# Design review: a nanobody against a CGGC domain-containing protein

The target is a CGGC domain-containing protein from Bacillota.

Target sequence: MKIAIIACENTNGTCSTMGCFKAYNNRNKAFSIYEKDEDLEMMAFATCDACSKNSDENLLKTAKKLQESGVKRIHLAVCIIKKCTANRAHEIKQIFENHNIEVIEGTH

Starting nanobody, numbered sequentially rather than by an antibody scheme: QVQLVESGGALVQPGGSLRLSCAASGFIVSKYISRWYRQAPGKEREWVAGMLKDGSDVSYEDSVKGRFTISRDDARNTVYLQMNSLKPEDTAVYYCNVIATELYWGQGTQVTVSS

Folding the sequences together gives this model.
Amino acid sequence: MKIAIIACENTNGTCSTMGCFKAYNNRNKAFSIYEKDEDLEMMAFATCDACSKNSDENLLKTAKKLQESGVKRIHLAVCIIKKCTANRAHEIKQIFENHNIEVIEGTH
Amino acid sequence: QVQLVESGGALVQPGGSLRLSCAASGFIVSKYISRWYRQAPGKEREWVAGMLKDGSDVSYEDSVKGRFTISRDDARNTVYLQMNSLKPEDTAVYYCNVIATELYWGQGTQVTVSS
Repeated sequence: MKIAIIACENTNGTCSTMGCFKAYNNRNKAFSIYEKDEDLEMMAFATCDACSKNSDENLLKTAKKLQESGVKRIHLAVCIIKKCTANRAHEIKQIFENHNIEVIEGTH
Repeated sequence: QVQLVESGGALVQPGGSLRLSCAASGFIVSKYISRWYRQAPGKEREWVAGMLKDGSDVSYEDSVKGRFTISRDDARNTVYLQMNSLKPEDTAVYYCNVIATELYWGQGTQVTVSS
């Protein structure tokens, strides 16, 4: 299964991303839904500036690219869940769902 | 070809009401996120209201809560903004926006609230 992680742009430069990759590599936290021997392919770690006025276009481009690459599921990093308003987090989820991508809230 | 066409903007006295319409063509609007924005003279465009594709999750900017209502008529493929208890600070061009496979905007409709 091809998957991806979407994280918040606002943590770039202050976050090493290691928490997300540790959780993925160990099948921990939100990644515990996957069996250890499940054939997973991490296709992307992408950032969004979902709190900015112009982020819609970037989210649409990302969703299209992931869909075209065969990504079936994304994980929204905890930073998006904690930093965005509930309305915006729901909008982000629907943007990806409209591209036939399942959305899991959380990484670590 | 995709179009969003707003209508219903008018000059109205404070305390009055208006209903804006956003008629969509070229796609089914109920499949997507619908929003209303406004832009007052000399200001940046600001979000006013939003509705998720299932219609159950609506949200409003704080200054319009309780006065404005976003709704949708799926048979007419049209999004509405009911604006009650209008104030001079509501004076703006109102824009319809849809997040579909592309990002779509209407051309706007002028709402003027003055005594």

All structures and binding changes described here are computational predictions, not experimental observations.

## 1. Binder positions 53 and 100

Flagging K to R at position 53 with A to I at position 100: predicted binding is far looser than for the starting design. Binder K53, in CDR2, lies against target Q94 and hydrogen-bonds to target N98, while A100, in CDR3, only grazes target L60. Both replacements add bulk, but the variant cannot be placed reliably on the target, so crowding is only a possible cause. Neither is kept.

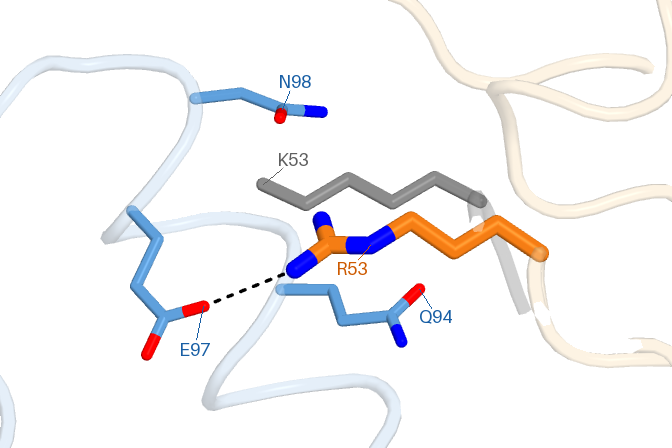
K to R at position 53 near target Q94, E97 and N98, with the old side chain gray, the new one orange and target residues blue. Each close-up shows one of several predicted models, with close polar atoms joined by dashes; the text follows the consensus of the predictions, so the two can differ.

## 2. Binder positions 32 and 99

Y to M at position 32 with I to T at position 99 is predicted to be strongly affinity-reducing. Binder I99, in CDR3, rests against target D56, L60 and I95, whereas Y32, in CDR1, just brushes target N98. A smaller, more polar threonine plausibly suits the two hydrophobic target residues less well, although no dependable pose confirms this. The starting design stays.

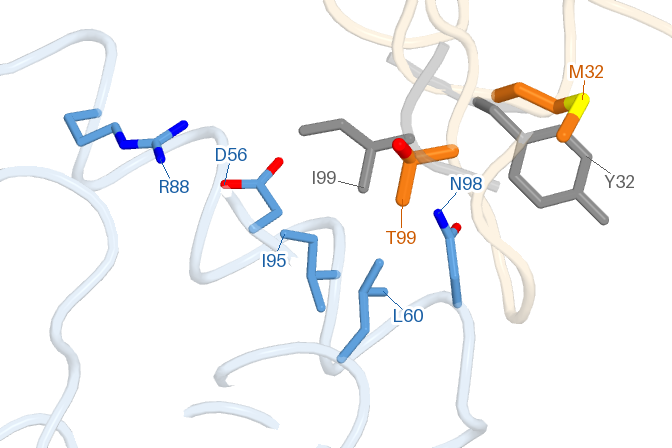
I to T at position 99 and Y to M at position 32, with target D56, L60, I95 and N98.

## 3. Binder positions 32 and 103

Judged against the starting design, Y to R at position 32 with L to F at position 103 confers greatly diminished predicted binding. Binder L103, in CDR3, originally leans on target D56 and E57. The pair puts a rigid ring there and a charge in CDR1, but with the binding pose uncertain, the contacts cannot explain the loss. Both are dropped.

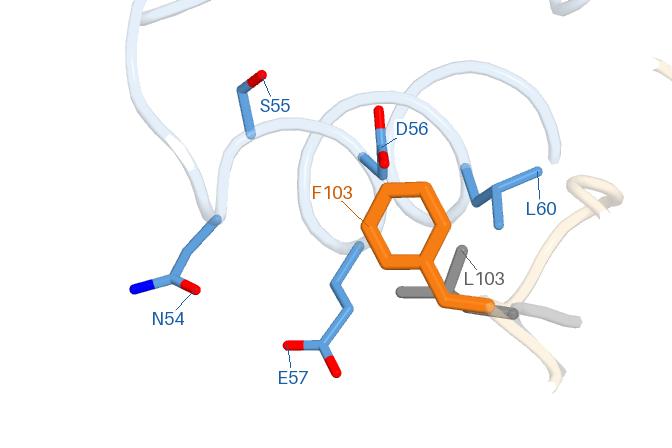
L to F at position 103, overlaid on the earlier design's pose beside target D56, E57 and L60.

## 4. Binder positions 32 and 99

Note on Y to K at position 32 with I to V at position 99: predicted binding goes down sharply, and the starting design stays. Valine remains hydrophobic but has less reach toward target L60 and I95, while lysine replaces an aromatic ring near target N98. Either could be responsible, as the model settles on no clear complex.

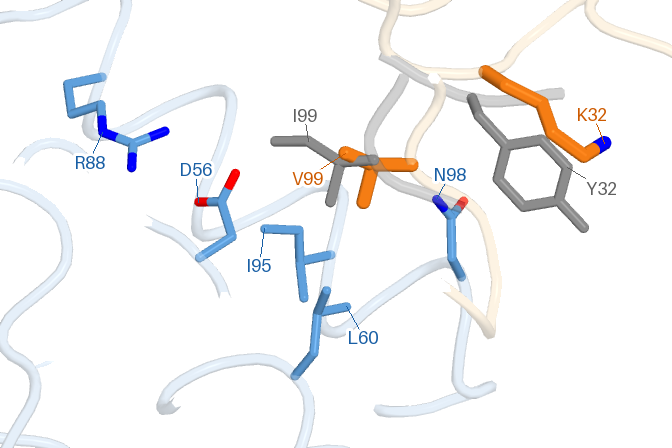
I to V at position 99 and Y to K at position 32, with target D56, L60, I95 and N98.

## 5. Binder positions 99 and 100

With I to L at position 99 and A to Q at position 100, binding is expected to be looser than at the start. Leucine matches isoleucine in size but branches differently, which may alter the fit against target L60 and I95. Glutamine adds a long polar group where alanine scarcely meets target L60. The new contacts are unresolved, and neither substitution is retained.

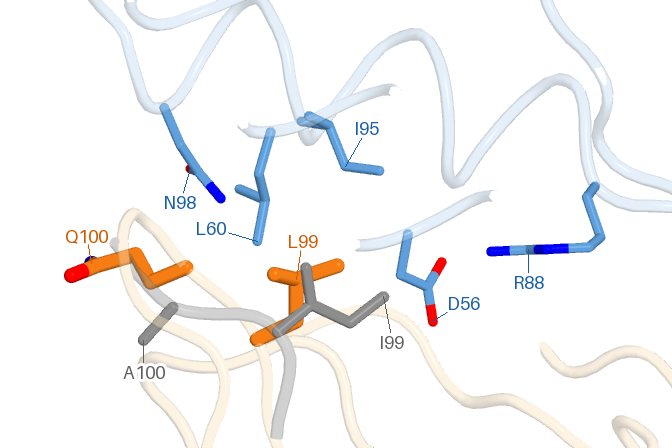
I to L at position 99 and A to Q at position 100, with target D56, L60, I95 and N98.

## 6. Binder positions 99 and 101

Annotation for I to Y at position 99 with T to Q at position 101: strongly affinity-reducing in the model. Tyrosine may be too large for the space that binder I99 fills. Binder T101 hydrogen-bonds to target K64 through its backbone, which glutamine could do in principle, but there is no trustworthy pose to check. The pair is discarded.

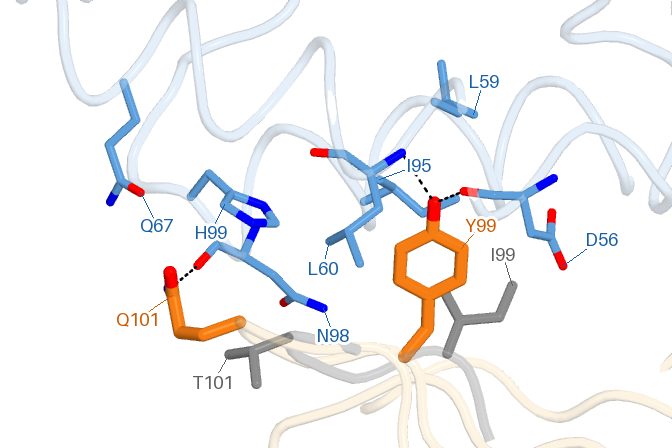
I to Y at position 99 and T to Q at position 101, with target D56, L60, I95 and H99.

## 7. Binder positions 32 and 99

Compared with the starting design, Y to W at position 32 with I to L at position 99 confers diminished predicted binding and is not kept. Tryptophan makes fuller contact with target N98 than tyrosine does, and leucine still meets target D56, L60 and I95, so the contacts show no obvious defect. Both designs containing binder L99 lose ground, which suggests that isoleucine's shape matters, though neither isolates it.

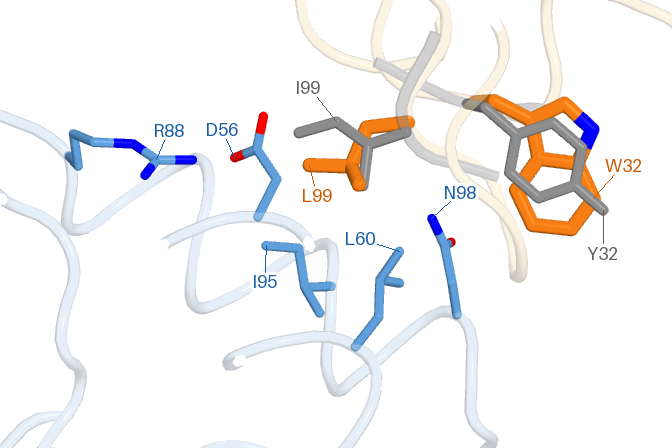
I to L at position 99 and Y to W at position 32, with target D56, L60, I95 and N98.

## 8. Binder positions 35 and 54

Note on R to K at position 35 with D to G at position 54: predicted binding goes up, making this the best design so far. Binder K35, in CDR1, keeps arginine's salt bridges to target D56 and E91 and remains near the positively charged target R88. Lysine's smaller charged group may fit this mixed-charge site more comfortably.

Binder position 54, in CDR2, has no lasting target contact before or after, although glycine could help by relaxing the loop or removing a negative charge. Binder L103 also gains contact with target L60. Both substitutions carry forward, and their contributions cannot be separated.

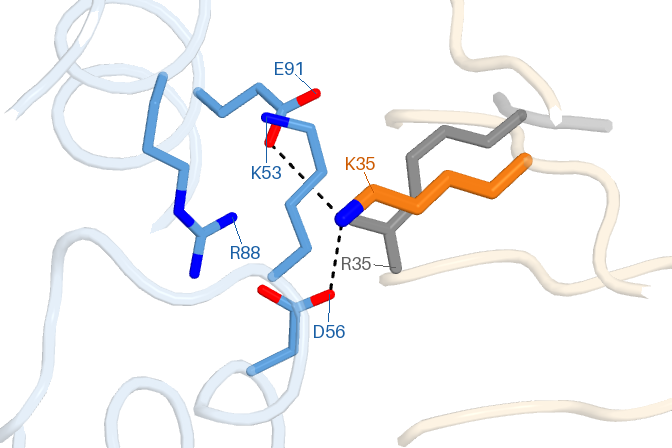
R to K at position 35, with target K53, D56, R88 and E91.

## 9. Binder positions 53 and 58

Flagging K to G at position 53 with V to T at position 58: predicted binding is tighter than for design 8. Binder G53 keeps the backbone hydrogen bond to target Q94 but gives up lysine's side-chain contacts with target Q94 and N98. Binder T58 lightly touches target N87, where valine has no steady contact.

These contacts do not account for the gain. One possibility is that consecutive glycines let CDR2 turn with less strain. With both substitutions, this becomes the best design so far.

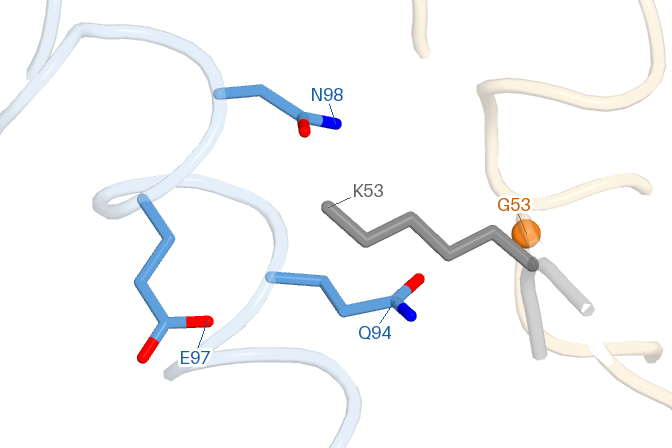
K to G at position 53, with target Q94, E97 and N98.

## 10. Binder positions 52 and 103

L to F at both positions 52 and 103 is computed to be affinity-reducing, so design 9 stays. Binder F52, in CDR2, holds on to target H90 and E91 but trades Q94 for N87. Binder F103 reaches target D56 as well as E57. Elsewhere, binder S59 stops resting against target N87, and binder T101 loses its backbone bond to target K64. The rings may gain contact by displacing other parts of the interface.

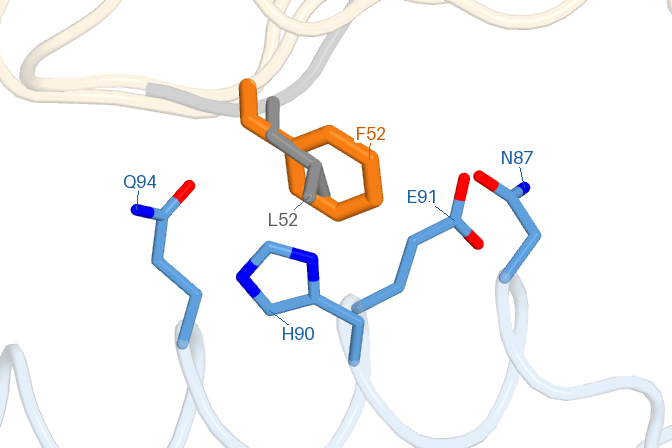
L to F at position 52, with target N87, H90, E91 and Q94.

## 11. Binder positions 99 and 101

Judged against the best design so far, I to N at position 99 with T to Y at position 101 confers much weaker predicted binding and is dropped. Binder N99 keeps isoleucine's neighbours and adds a hydrogen bond to target D56. Binder Y101 meets target H99, but the backbone bond to target K64 disappears.

Binder K35, Y37 and W47 pick up target N54, while binder Y32 parts from target N98. The new hydrogen bonds may not repay the cost of placing a polar amide against target L60 and I95.

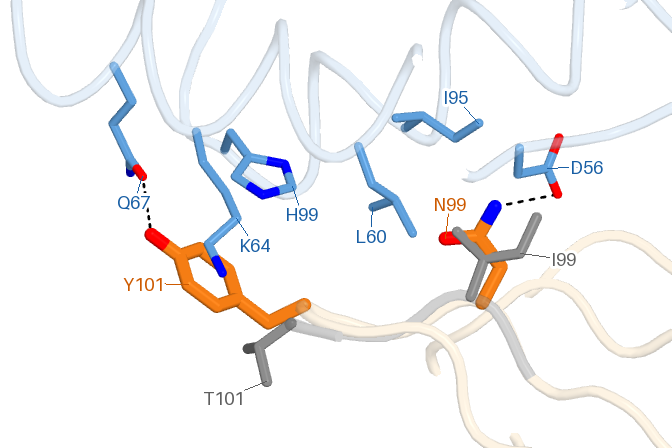
I to N at position 99 and T to Y at position 101, with target D56, L60, K64, I95 and H99.

## 12. Binder positions 33 and 52

With I to N at position 33 and L to R at position 52, predicted binding falls steeply, and design 9 stays. Binder I33 sits against target E91, and binder L52 spans target H90, E91 and Q94. Aliphatic side chains can cover the carbon-rich parts of such polar residues, a role that asparagine and arginine may fill poorly. The variant has no reliable pose to test this.

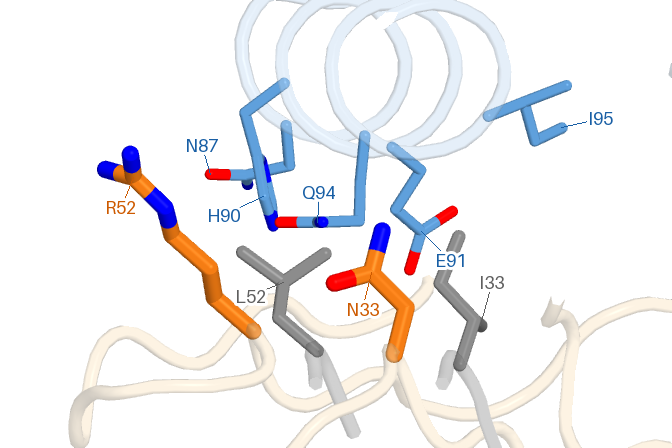
L to R at position 52 and I to N at position 33, with target H90, E91 and Q94.

## 13. Binder positions 33 and 100

Flagging I to K at position 33 with A to F at position 100: binding is expected to be far looser than for design 9. Lysine might pair with target E91, but it also brings positive charge near binder K35 and target R88. Phenylalanine adds a rigid ring where alanine skims target L60. The docking is too uncertain to distinguish these explanations, and neither substitution survives.

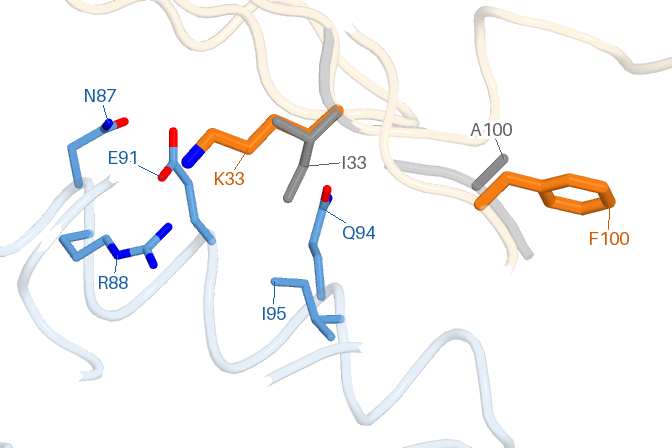
I to K at position 33 and A to F at position 100, overlaid on the earlier design's pose with target R88, E91, Q94 and I95.

## 14. Binder positions 99 and 103

Annotation for I to S at position 99 with L to Y at position 103: predicted to be affinity-reducing, and not kept. Serine hydrogen-bonds to target D56 but no longer reaches target L60 or I95. Tyrosine bonds to target S55 and spreads across target D56, E57 and L60.

Binder K35 and Y37 gain hydrogen bonds to target N54, while binder L52 loses target Q94 and binder T101 loses its bond to target K64. As in design 11, extra polar contacts seem a poor exchange for isoleucine's hydrophobic fit.

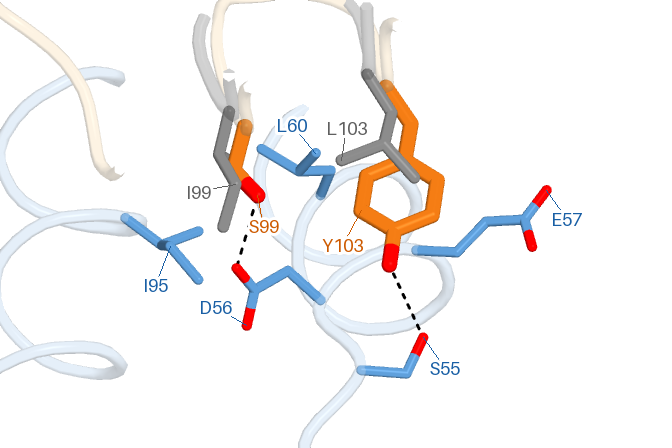
L to Y at position 103 and I to S at position 99, with target S55, D56, E57, L60 and I95.

## 15. Binder positions 99 and 103

Relative to design 9, I to T at position 99 with L to F at position 103 confers diminished modelled binding and is set aside. Threonine retains target I95 but loses target D56 and L60. Phenylalanine adds contact with target D56, apparently without compensating. Incomplete coverage of the hydrophobic patch is a likely cause, although every design with binder F103 also fares worse.

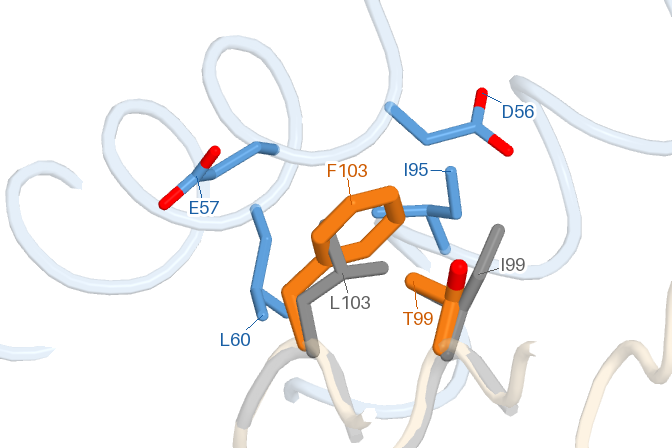
I to T at position 99 and L to F at position 103, with target D56, E57, L60 and I95.

## 16. Binder positions 35 and 53

Note on K to R at position 35 with G to K at position 53, both returns to starting residues: predicted binding goes down, so design 9 stays. Binder R35 keeps the salt bridges to target D56 and E91, and binder K53 recovers its side-chain contacts with target Q94 and N98. However, binder I99 loses target D56, and binder E102 loses its salt bridge to target K64. The larger residues may shift how CDR3 is seated.

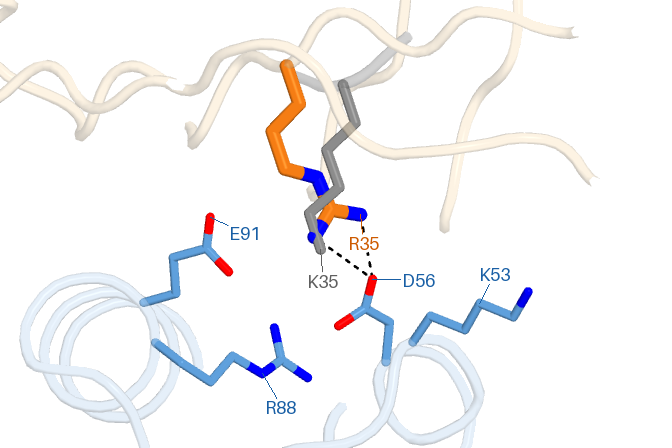
K to R at position 35, with target K53, D56, R88 and E91.

## 17. Binder positions 57 and 100

With D to E at position 57 and A to M at position 100, predicted binding is tighter than for design 9. There, binder D57 in CDR2 hardly reaches target H90. Glutamate carries the same charge one carbon farther out, hydrogen-bonding to target N87 and H90 and lying against the histidine.

Binder M100 makes only glancing contact with target L60, N98 and H99, while binder T101 settles against target H99. Glutamate's reach is the most visible explanation, but methionine may contribute. Both carry forward into the new best design so far.

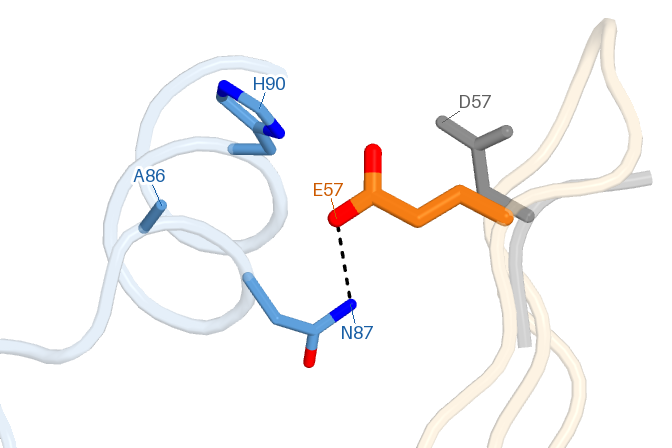
D to E at position 57, with target A86, N87 and H90.

## 18. Binder positions 57 and 59

E to T at position 57 with S to H at position 59 is predicted to be affinity-reducing, and design 17 stays. Threonine loses glutamate's hydrogen bonds and merely brushes target N87. Histidine remains against target N87 but hydrogen-bonds to target E91 instead. That new bond apparently cannot replace CDR2's polar network around target N87 and H90.

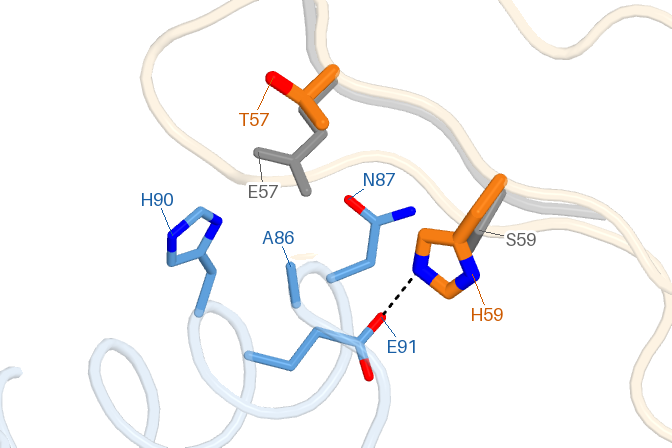
S to H at position 59 and E to T at position 57, with target N87, H90 and E91.

## 19. Binder positions 35 and 57

Judged against the best design so far, K to R at position 35 with E to D at position 57 confers diminished predicted binding and is not kept. Arginine preserves the salt bridges and adds contact with target K53, while the shorter aspartate has no stable target contact. Binder M100 gains a backbone bond to target N98, but binder I99 loses target D56, as it does alongside R35 in design 16. This supports the combination of binder K35 and E57 without showing which matters more.

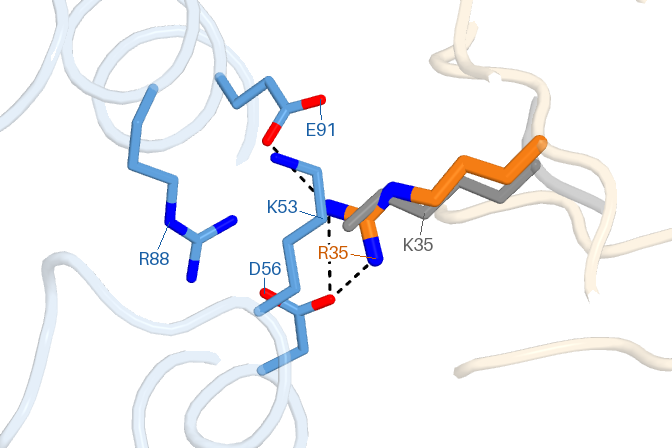
K to R at position 35, shown with target K53, D56, R88 and E91.

## The resulting nanobody

Design 17 is the best overall and is predicted to bind far better than the start, with moderate confidence in its modelled interface. It carries R to K at position 35, K to G at position 53, D to G at position 54, D to E at position 57, V to T at position 58 and A to M at position 100.

Final sequence: QVQLVESGGALVQPGGSLRLSCAASGFIVSKYISKWYRQAPGKEREWVAGMLGGGSETSYEDSVKGRFTISRDDARNTVYLQMNSLKPEDTAVYYCNVIMTELYWGQGTQVTVSS

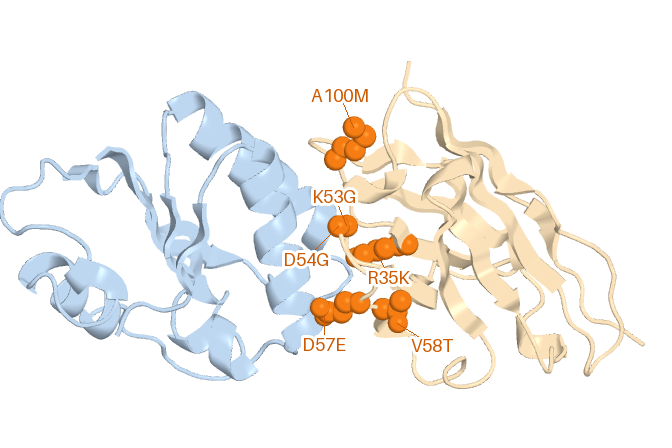
The whole final complex, with the target pale blue, the binder pale orange and side chains that differ from the start as orange spheres.

## What this target wants from a binder

The predictions favor aliphatic side chains against this largely helical site. Binder I99 covers target D56, L60 and I95, and every design replacing it fares worse, though always alongside another substitution. Binder I33 and L52 cover the surface around target E91 and Q94, while binder L103 meets target E57 and L60.

Around these, the predictions favor polar groups of suitable length: binder K35 bridging target D56 and E91, binder E57 reaching target N87 and H90, binder S59 bonding to target N87, and binder E102 pairing with target K64. Glycine suffices at binder position 53, where the backbone bonds to target Q94. Binder Y32 and T101 are worth retaining beside target N98 and H99, while the separate value of binder G54, T58 and M100 is unknown.

The predictions disfavor designs that make binder position 99 smaller, polar or aromatic, put polar or charged residues at 33 and 52, or add aromatic rings at 52 and 103. Extra contacts alone are a poor guide, since several designs gain hydrogen bonds and still lose predicted affinity.